# Reading a nanobody interface with a mycobacterial FHA domain protein

The target is an FHA domain-containing protein from Mycobacterium, possibly just one domain of it. Its site spans strands and loops, mixing hydrophobic side chains, charged groups and exposed backbone.

Target: MTRAPQPVLTVRTGPVQRTFSAGRDVIVGSDMAADLRIAHPLVGRAHLLLRFEQGNWIAIDNNSPNGIFVDGRRVPLVDIHDGLTVNLARPDGPRVAFEVGHHQGIVGLIPETDRIPAAEPPPPSPPGCR

Starting nanobody: QVQLVETGGGLVQAGGSLRLSCAASGNISSMLLLGWYRQAPGKQRELVAAINIIGSTYYADSVQGRFTISRDNAKNAVYLQMNSLTPEDTAVYFCNARAPRRGPSPEDYNYWGQGTQVTVSS

This is the structural model for those sequences.
């Protein structure tokens, strides 16, 4: 019996994609030191905090100047499910998209200079053990 | 399990102020979200104010600038300061606490108080 898959979080904004494992908080913001940077005048330096807590990823407004929005509504936090999107700073502000699930690994290893016409399609998750 | 008990409701004249308190039986410092909802007769329950574990706040448009949510982790309490009250603020106010999810059922992470009546007379 193999180990259960880790609940990795893939985060995408525009053409940029990063994958994170549980174990530390992830910062999305305008600061150069953010784990995923969004250079936008209305986005706070450490705008969005992503935290894995008790088996679930959570997106938390990190005292941002303009808030975070889900389906056009301002929220102080939201449970992350596969396919969730969040807008920063405005209901139509910079979009952050989430995928939750099995290990993918491929896109997170592609160098930034590799703007390939075909990012390799993610390999299918192994069927079975789930 | 966390129990929440609201106090501070009552009758107040329009333009007046009230401060609601919510005492928790458990440690609120680990709660992801603490909030106040209200329900007027014949209306759906609506979120009035919330504060997350980081300290970020949310207010409904109808109360922005008049209401202030705060938390005191040492006293295990959440407060709602309500100023410039109008008859439209008349409702039962409920305290709510959201813990980190431990299971599929809301009762495992989402706790409600019994409510306190606020009545604003003209």
């Amino acid at each position: 019996m193999t180990r259960a898959p880790q609940p990795v979080l893939t985060v995408r904004t525009g053409p940029v994609q990063r994958t994170f494992s549980a174990g530390r908080d992830v910062i999305v913001g305008s600061d150069m030191a953010a784990d995923l940077r969004i250079a936008h005048p209305l986005v706070g330096r450490a705008h969005l905090l992503l935290r894995f807590e008790q088996g679930n990823w959570i997106a938390i407004d990190n005292n941002s100047p303009n808030g975070i929005f889900v389906d056009g509504r301002r929220v102080p936090l939201v449970d992350i499910h596969d396919g969730l999107t969040v807008n920063l700073a405005r209901p139509d502000g910079p979009r952050v998209a989430f995928e939750v699930g099995h290990h993918q690994g491929i896109v997170g290893l592609i160098p930034e200079t590799d703007r390939i016409p075909a990012a390799e399609p993610p390999p299918p998750s192994p069927p079975g053990c789930r | 399990q966390v129990q929440l008990v609201e106090t501070g409701g009552g009758l107040v004249q329009a333009g007046g102020s009230l401060r609601l308190s919510c005492a928790a039986s458990g440690n609120i410092s680990s709660m992801l979200l603490l909030g106040w909802y209200r329900q007027a007769p014949g209306k759906q329950r609506e979120l009035v104010a919330a504060i997350n574990i980081i300290g970020s706040t949310y207010y409904a448009d109808s109360v922005q600038g008049r209401f202030t949510i705060s938390r005191d982790n040492a006293k295990n309490a959440v407060y709602l300061q309500m100023n410039s009250l109008t008859p439209e603020d008349t409702a039962v106010y409920f305290c709510n606490a959201r813990a980190p999810r431990r299971g599929p059922s809301p009762e495992d992470y989402n706790y409600w108080g019994q409510g306190t009546q606020v009545t604003v007379s003209s």

Numbering runs sequentially along each chain, not by an antibody scheme. Every structure and binding effect here is computed, not measured.

## 1. L33V/N52L/R102N

Q: What does L33V/N52L/R102N do, with a change in each CDR?

A: It is predicted to weaken binding greatly, and no reliable pose emerges. In the starting design, L33 rests against target P76 and L77, N52 hydrogen-bonds to the backbone of target D61 and P76, and R102 grazes target Q54. Valine shortens the first contact and leucine cannot make those bonds, but the effects are not separable here.

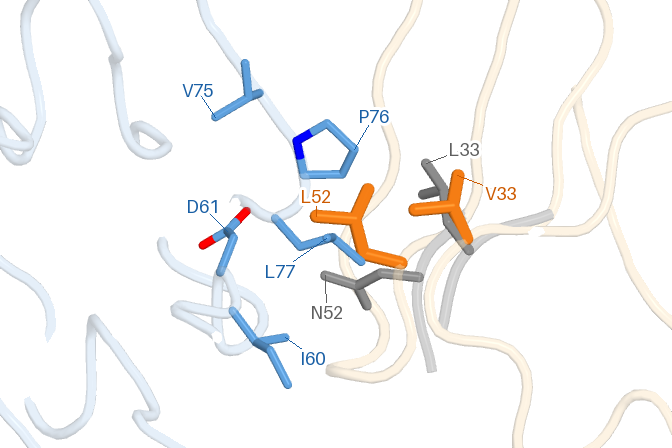
N52L and L33V on the earlier pose near target D61, P76 and L77, with old side chains gray, new ones orange and target residues blue. The close-ups each come from a single predicted structure, whose polar contacts are dashed; the description keeps to bonds found in a majority of the models.

## 2. I54V

Q: How does I54V in CDR2 fare?

A: Computed binding is about unchanged. The binder moves somewhat, and valine touches target N62 as isoleucine did, so the extra carbon seems dispensable. The starting design stays.

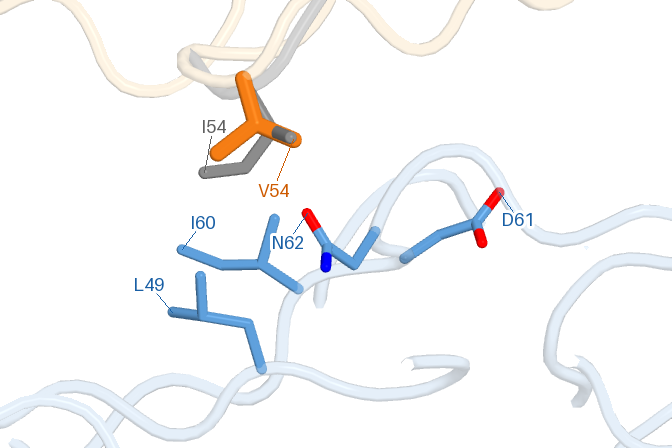
I54V near target L49, I60 and N62.

## 3. S56R

Q: What follows from S56R in CDR2?

A: It is predicted to be harmless, but no better, and is not kept. Serine hydrogen-bonds to the backbone of target D61 and N63. Arginine, in a different pose, loses those bonds and lies near the like-charged target R74. These contacts do not explain the even result.

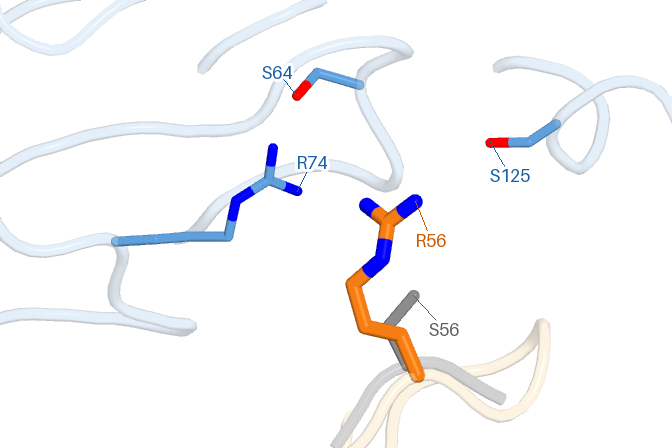
S56R near target S64 and R74.

## 4. R98M/P100M

Q: What happens with R98M/P100M in CDR3?

A: This candidate is expected to be a much weaker binder, with no dependable placement. Methionine cannot replace R98's salt bridge to target D79, and it lacks the rigid ring that P100 sets against target E53 and Q54. Either loss could matter.

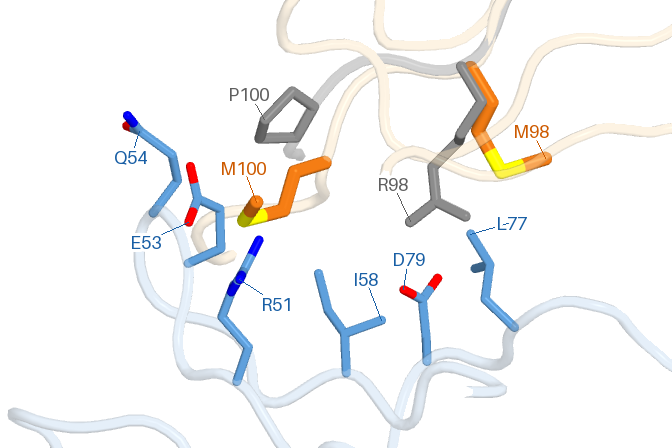
R98M and P100M on the earlier pose near target E53, Q54 and D79.

## 5. N52L/I54V

Q: How does CDR2 respond to N52L/I54V?

A: Predicted binding holds level, so the starting design stays. L52 trades hydrogen bonds for contact with target P76, while V54 moves from target N62 to L49 and I60. S56 loses its hydrogen bonds, but framework L47 reaches target P76 and R101's backbone bonds to target N56. Gains may offset losses, and N52L alone probably does not explain candidate 1.

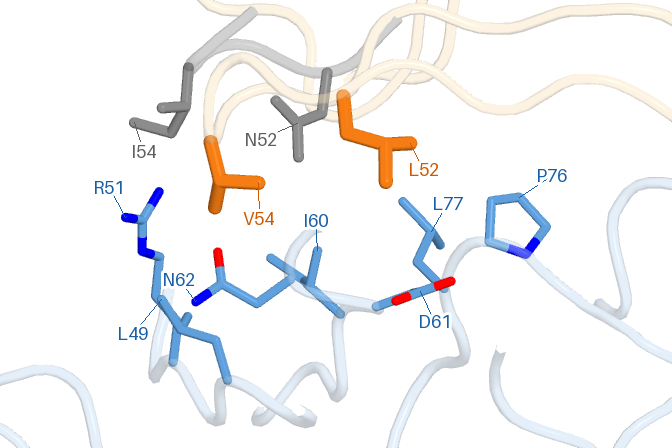
N52L and I54V near target L49, I60 and P76.

## 6. L33F/R98A

Q: What comes of L33F/R98A, in CDR1 and CDR3?

A: The pair is predicted to be very harmful, leaving the pose uncertain. Alanine removes the salt bridge to target D79, and phenylalanine may be too bulky for leucine's place beside target P76 and L77.

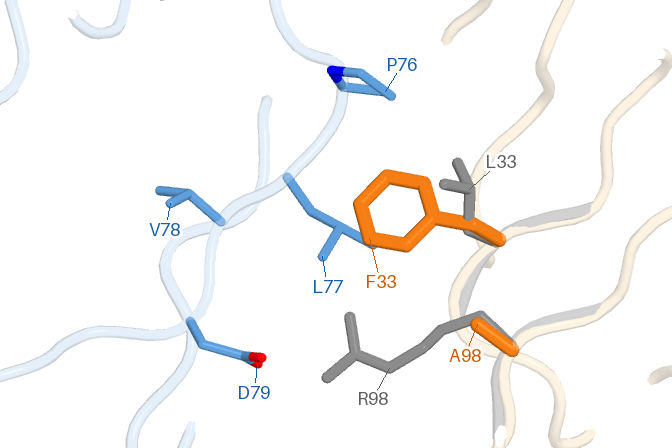
L33F and R98A on the earlier pose near target P76, L77 and D79.

## 7. L33W/N52H

Q: What about L33W/N52H, in CDR1 and CDR2?

A: Computed binding goes down steeply, and the model finds no convincing arrangement. Both original residues contact target P76, so two rings may crowd that spot.

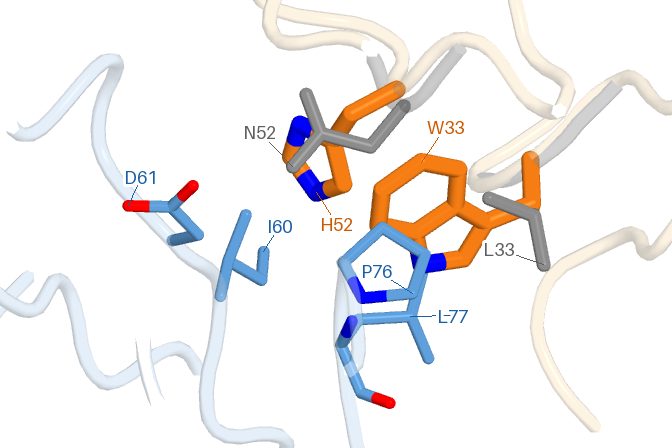
L33W and N52H on the earlier pose near target D61, P76 and L77.

## 8. S30G/Y59I/R101K

Q: What is the effect of S30G/Y59I/R101K, spread over the three CDRs?

A: It is predicted to bind better and becomes the best design so far. With a shift in the binder's position, K101 lies against target N56, whereas arginine only brushed target Q54. Positions 30 and 59 make no lasting contact before or after. The lysine contact may help, but no change is isolated.

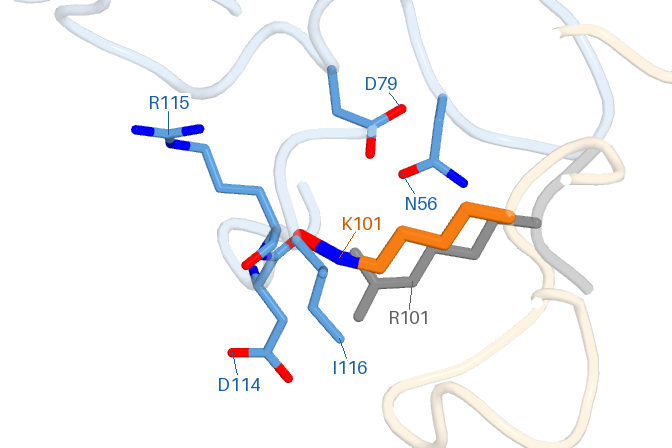
R101K near target N56 and D79.

## 9. N52T/I54V

Q: How does adding N52T/I54V in CDR2 turn out?

A: It is predicted to strengthen binding, and both changes carry forward. T52 keeps contact with target I60 but gives up asparagine's backbone bonds, while V54 moves from target N62 to L49. As the binder resettles, its framework D61 forms a salt bridge with target R74 and S56 meets target N62. S56 loses its bond to target N63, and K101 its packing against target N56. The compact, branched pair may let the loop seat better.

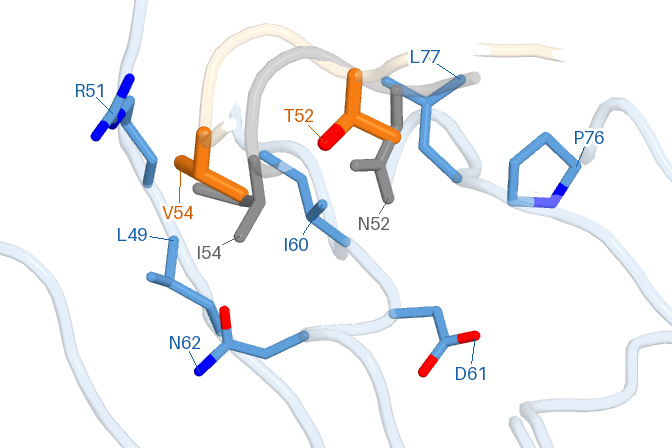
N52T and I54V near target L49, I60 and N62.

## 10. S56F

Q: What does S56F do in CDR2?

A: It is predicted to bind worse and is dropped. Phenylalanine touches target D61 and N63 but cannot make serine's hydrogen bond to the D61 backbone. K101 regains packing against target N56, yet T52 loses target I60 and Y58 loses target P76, suggesting that the ring displaces its neighbours.

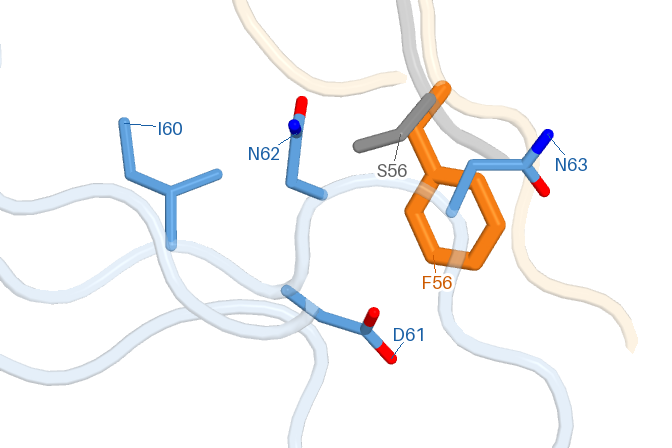
S56F near target D61, N62 and N63.

## 11. L32W/N96D/P100I

Q: Where does L32W/N96D/P100I, in CDR1 and CDR3, lead?

A: Computed binding falls sharply, with no trustworthy pose. Tryptophan may overfill L32's place against target I58, and isoleucine replaces the proline beside target E53 and Q54. N96 has no stable target contact to lose. The cause remains unresolved.

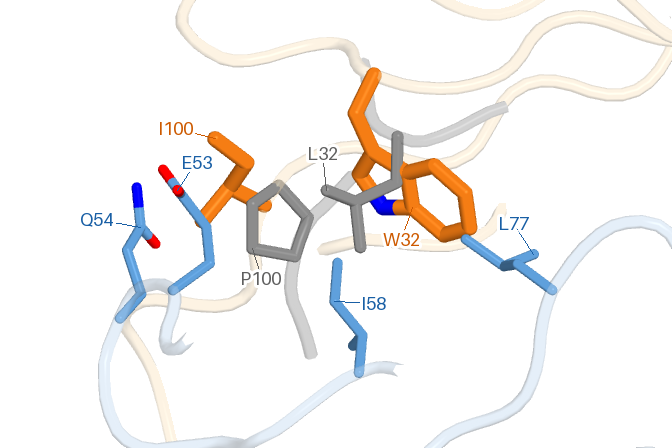
L32W and P100I on the earlier pose near target E53, Q54 and I58.

## 12. I59Y/K101T/P104A

Q: How does I59Y/K101T/P104A, in CDR2 and CDR3, compare?

A: It is expected to be a far weaker binder. In the best design so far, the backbones of I59 and K101 hydrogen-bond to target R74 and N56 respectively. In the shifted complex, Y59 only grazes R74 and T101 bonds to target D79 instead. Position 104 makes no consistent contact either way. These side chains may matter by positioning the backbone.

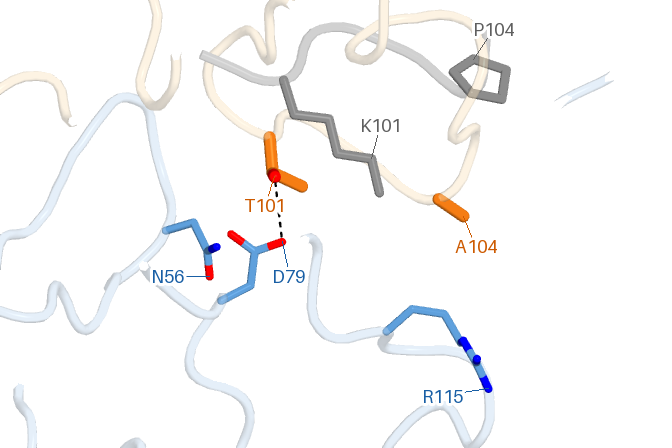
K101T and P104A with target N56, D79 and R115.

## 13. L32F/K101W

Q: What results from L32F/K101W, in CDR1 and CDR3?

A: It is predicted to weaken binding severely, and placement becomes unreliable. Added bulk could disturb L32's contact with target I58, K101's backbone bond to target N56, or both.

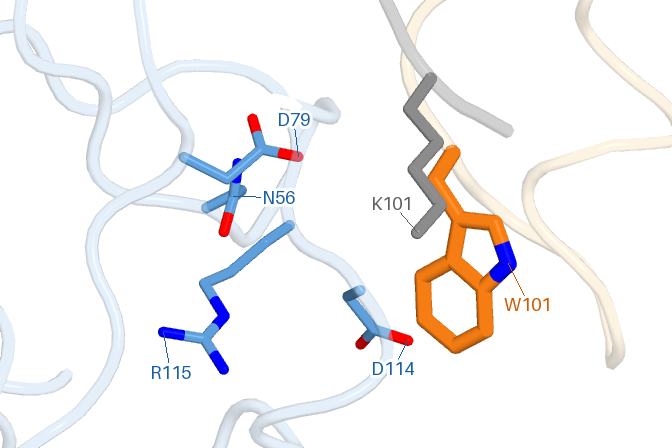
K101W near target N56 and D79.

## 14. Y58F

Q: What does Y58F, removing a hydroxyl from CDR2, do?

A: It is predicted to be helpful and joins the best design so far. The ring keeps target R74 and P76 and now also touches V75. Tyrosine makes no hydrogen bond to the target here, so a wholly nonpolar ring plausibly fits more closely.

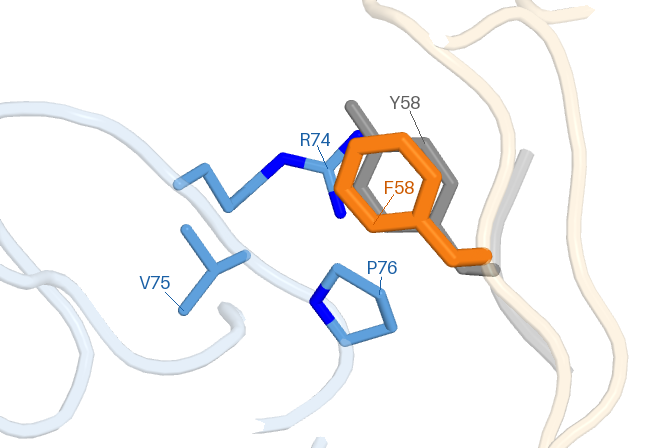
Y58F near target R74, V75 and P76.

## 15. R98A

Q: How does R98A in CDR3 fare by itself?

A: Computed binding goes down a long way. The salt bridge to target D79 disappears, alanine finds no steady partner, and the binder moves. This single change supports the bridge's importance and could account for much of the loss in candidates 4 and 6.

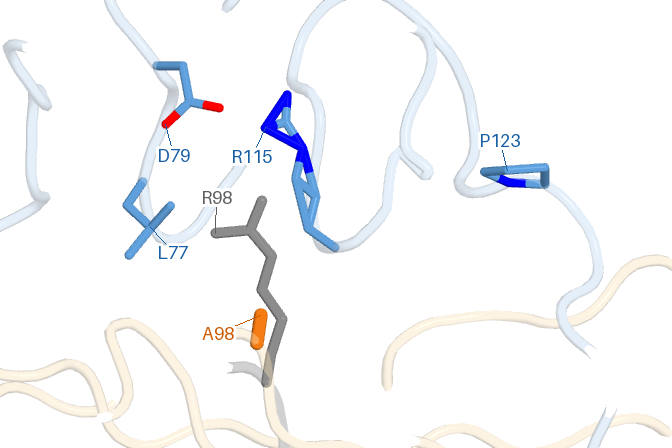
R98A near target L77 and D79.

## 16. I53R

Q: What happens with I53R in CDR2?

A: It is predicted to bind far worse. Isoleucine lightly touches target R51 and I60. Arginine instead meets target N63, hydrogen-bonding through its own backbone, in a different pose. Repulsion from target R51 may disfavor the earlier arrangement.

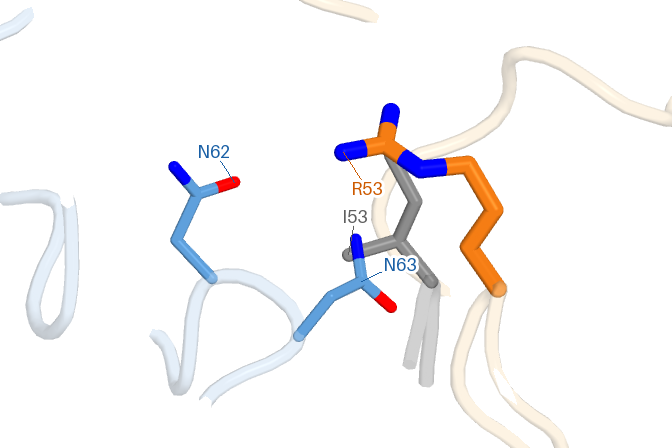
I53R near target N62 and N63.

## What this target wants

The best design overall is candidate 14, carrying S30G/N52T/I54V/Y58F/Y59I/R101K. Its modelled interface is confident, and it is predicted to bind far better than the start.

Final nanobody: QVQLVETGGGLVQAGGSLRLSCAASGNISGMLLLGWYRQAPGKQRELVAAITIVGSTFIADSVQGRFTISRDNAKNAVYLQMNSLTPEDTAVYFCNARAPKRGPSPEDYNYWGQGTQVTVSS

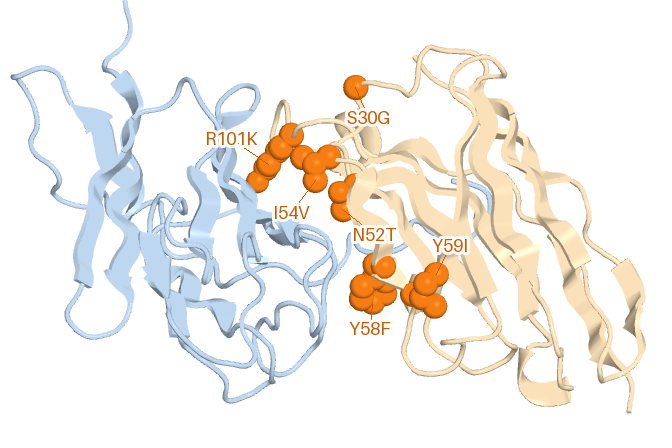
The final complex, with the target pale blue, the binder pale orange and changed side chains as orange spheres.

The predictions favor charge pairing: R98 with target D79, and framework D61, though never varied, with target R74. They favor nonpolar cover for target P76 from L33, L47 and F58, with compact T52 and V54 against target I60 and L49. A small polar S56 suits the target's D61–N63 loop, while I59 and K101 accompany backbone bonds to target R74 and N56.

They also favor keeping L32 against target I58 and P100 against target E53 and Q54. Aromatics at 32, 33 and 101 look risky, although these were only tried in combinations. The clearest things to avoid are removing R98, placing arginine at 53 and placing phenylalanine at 56.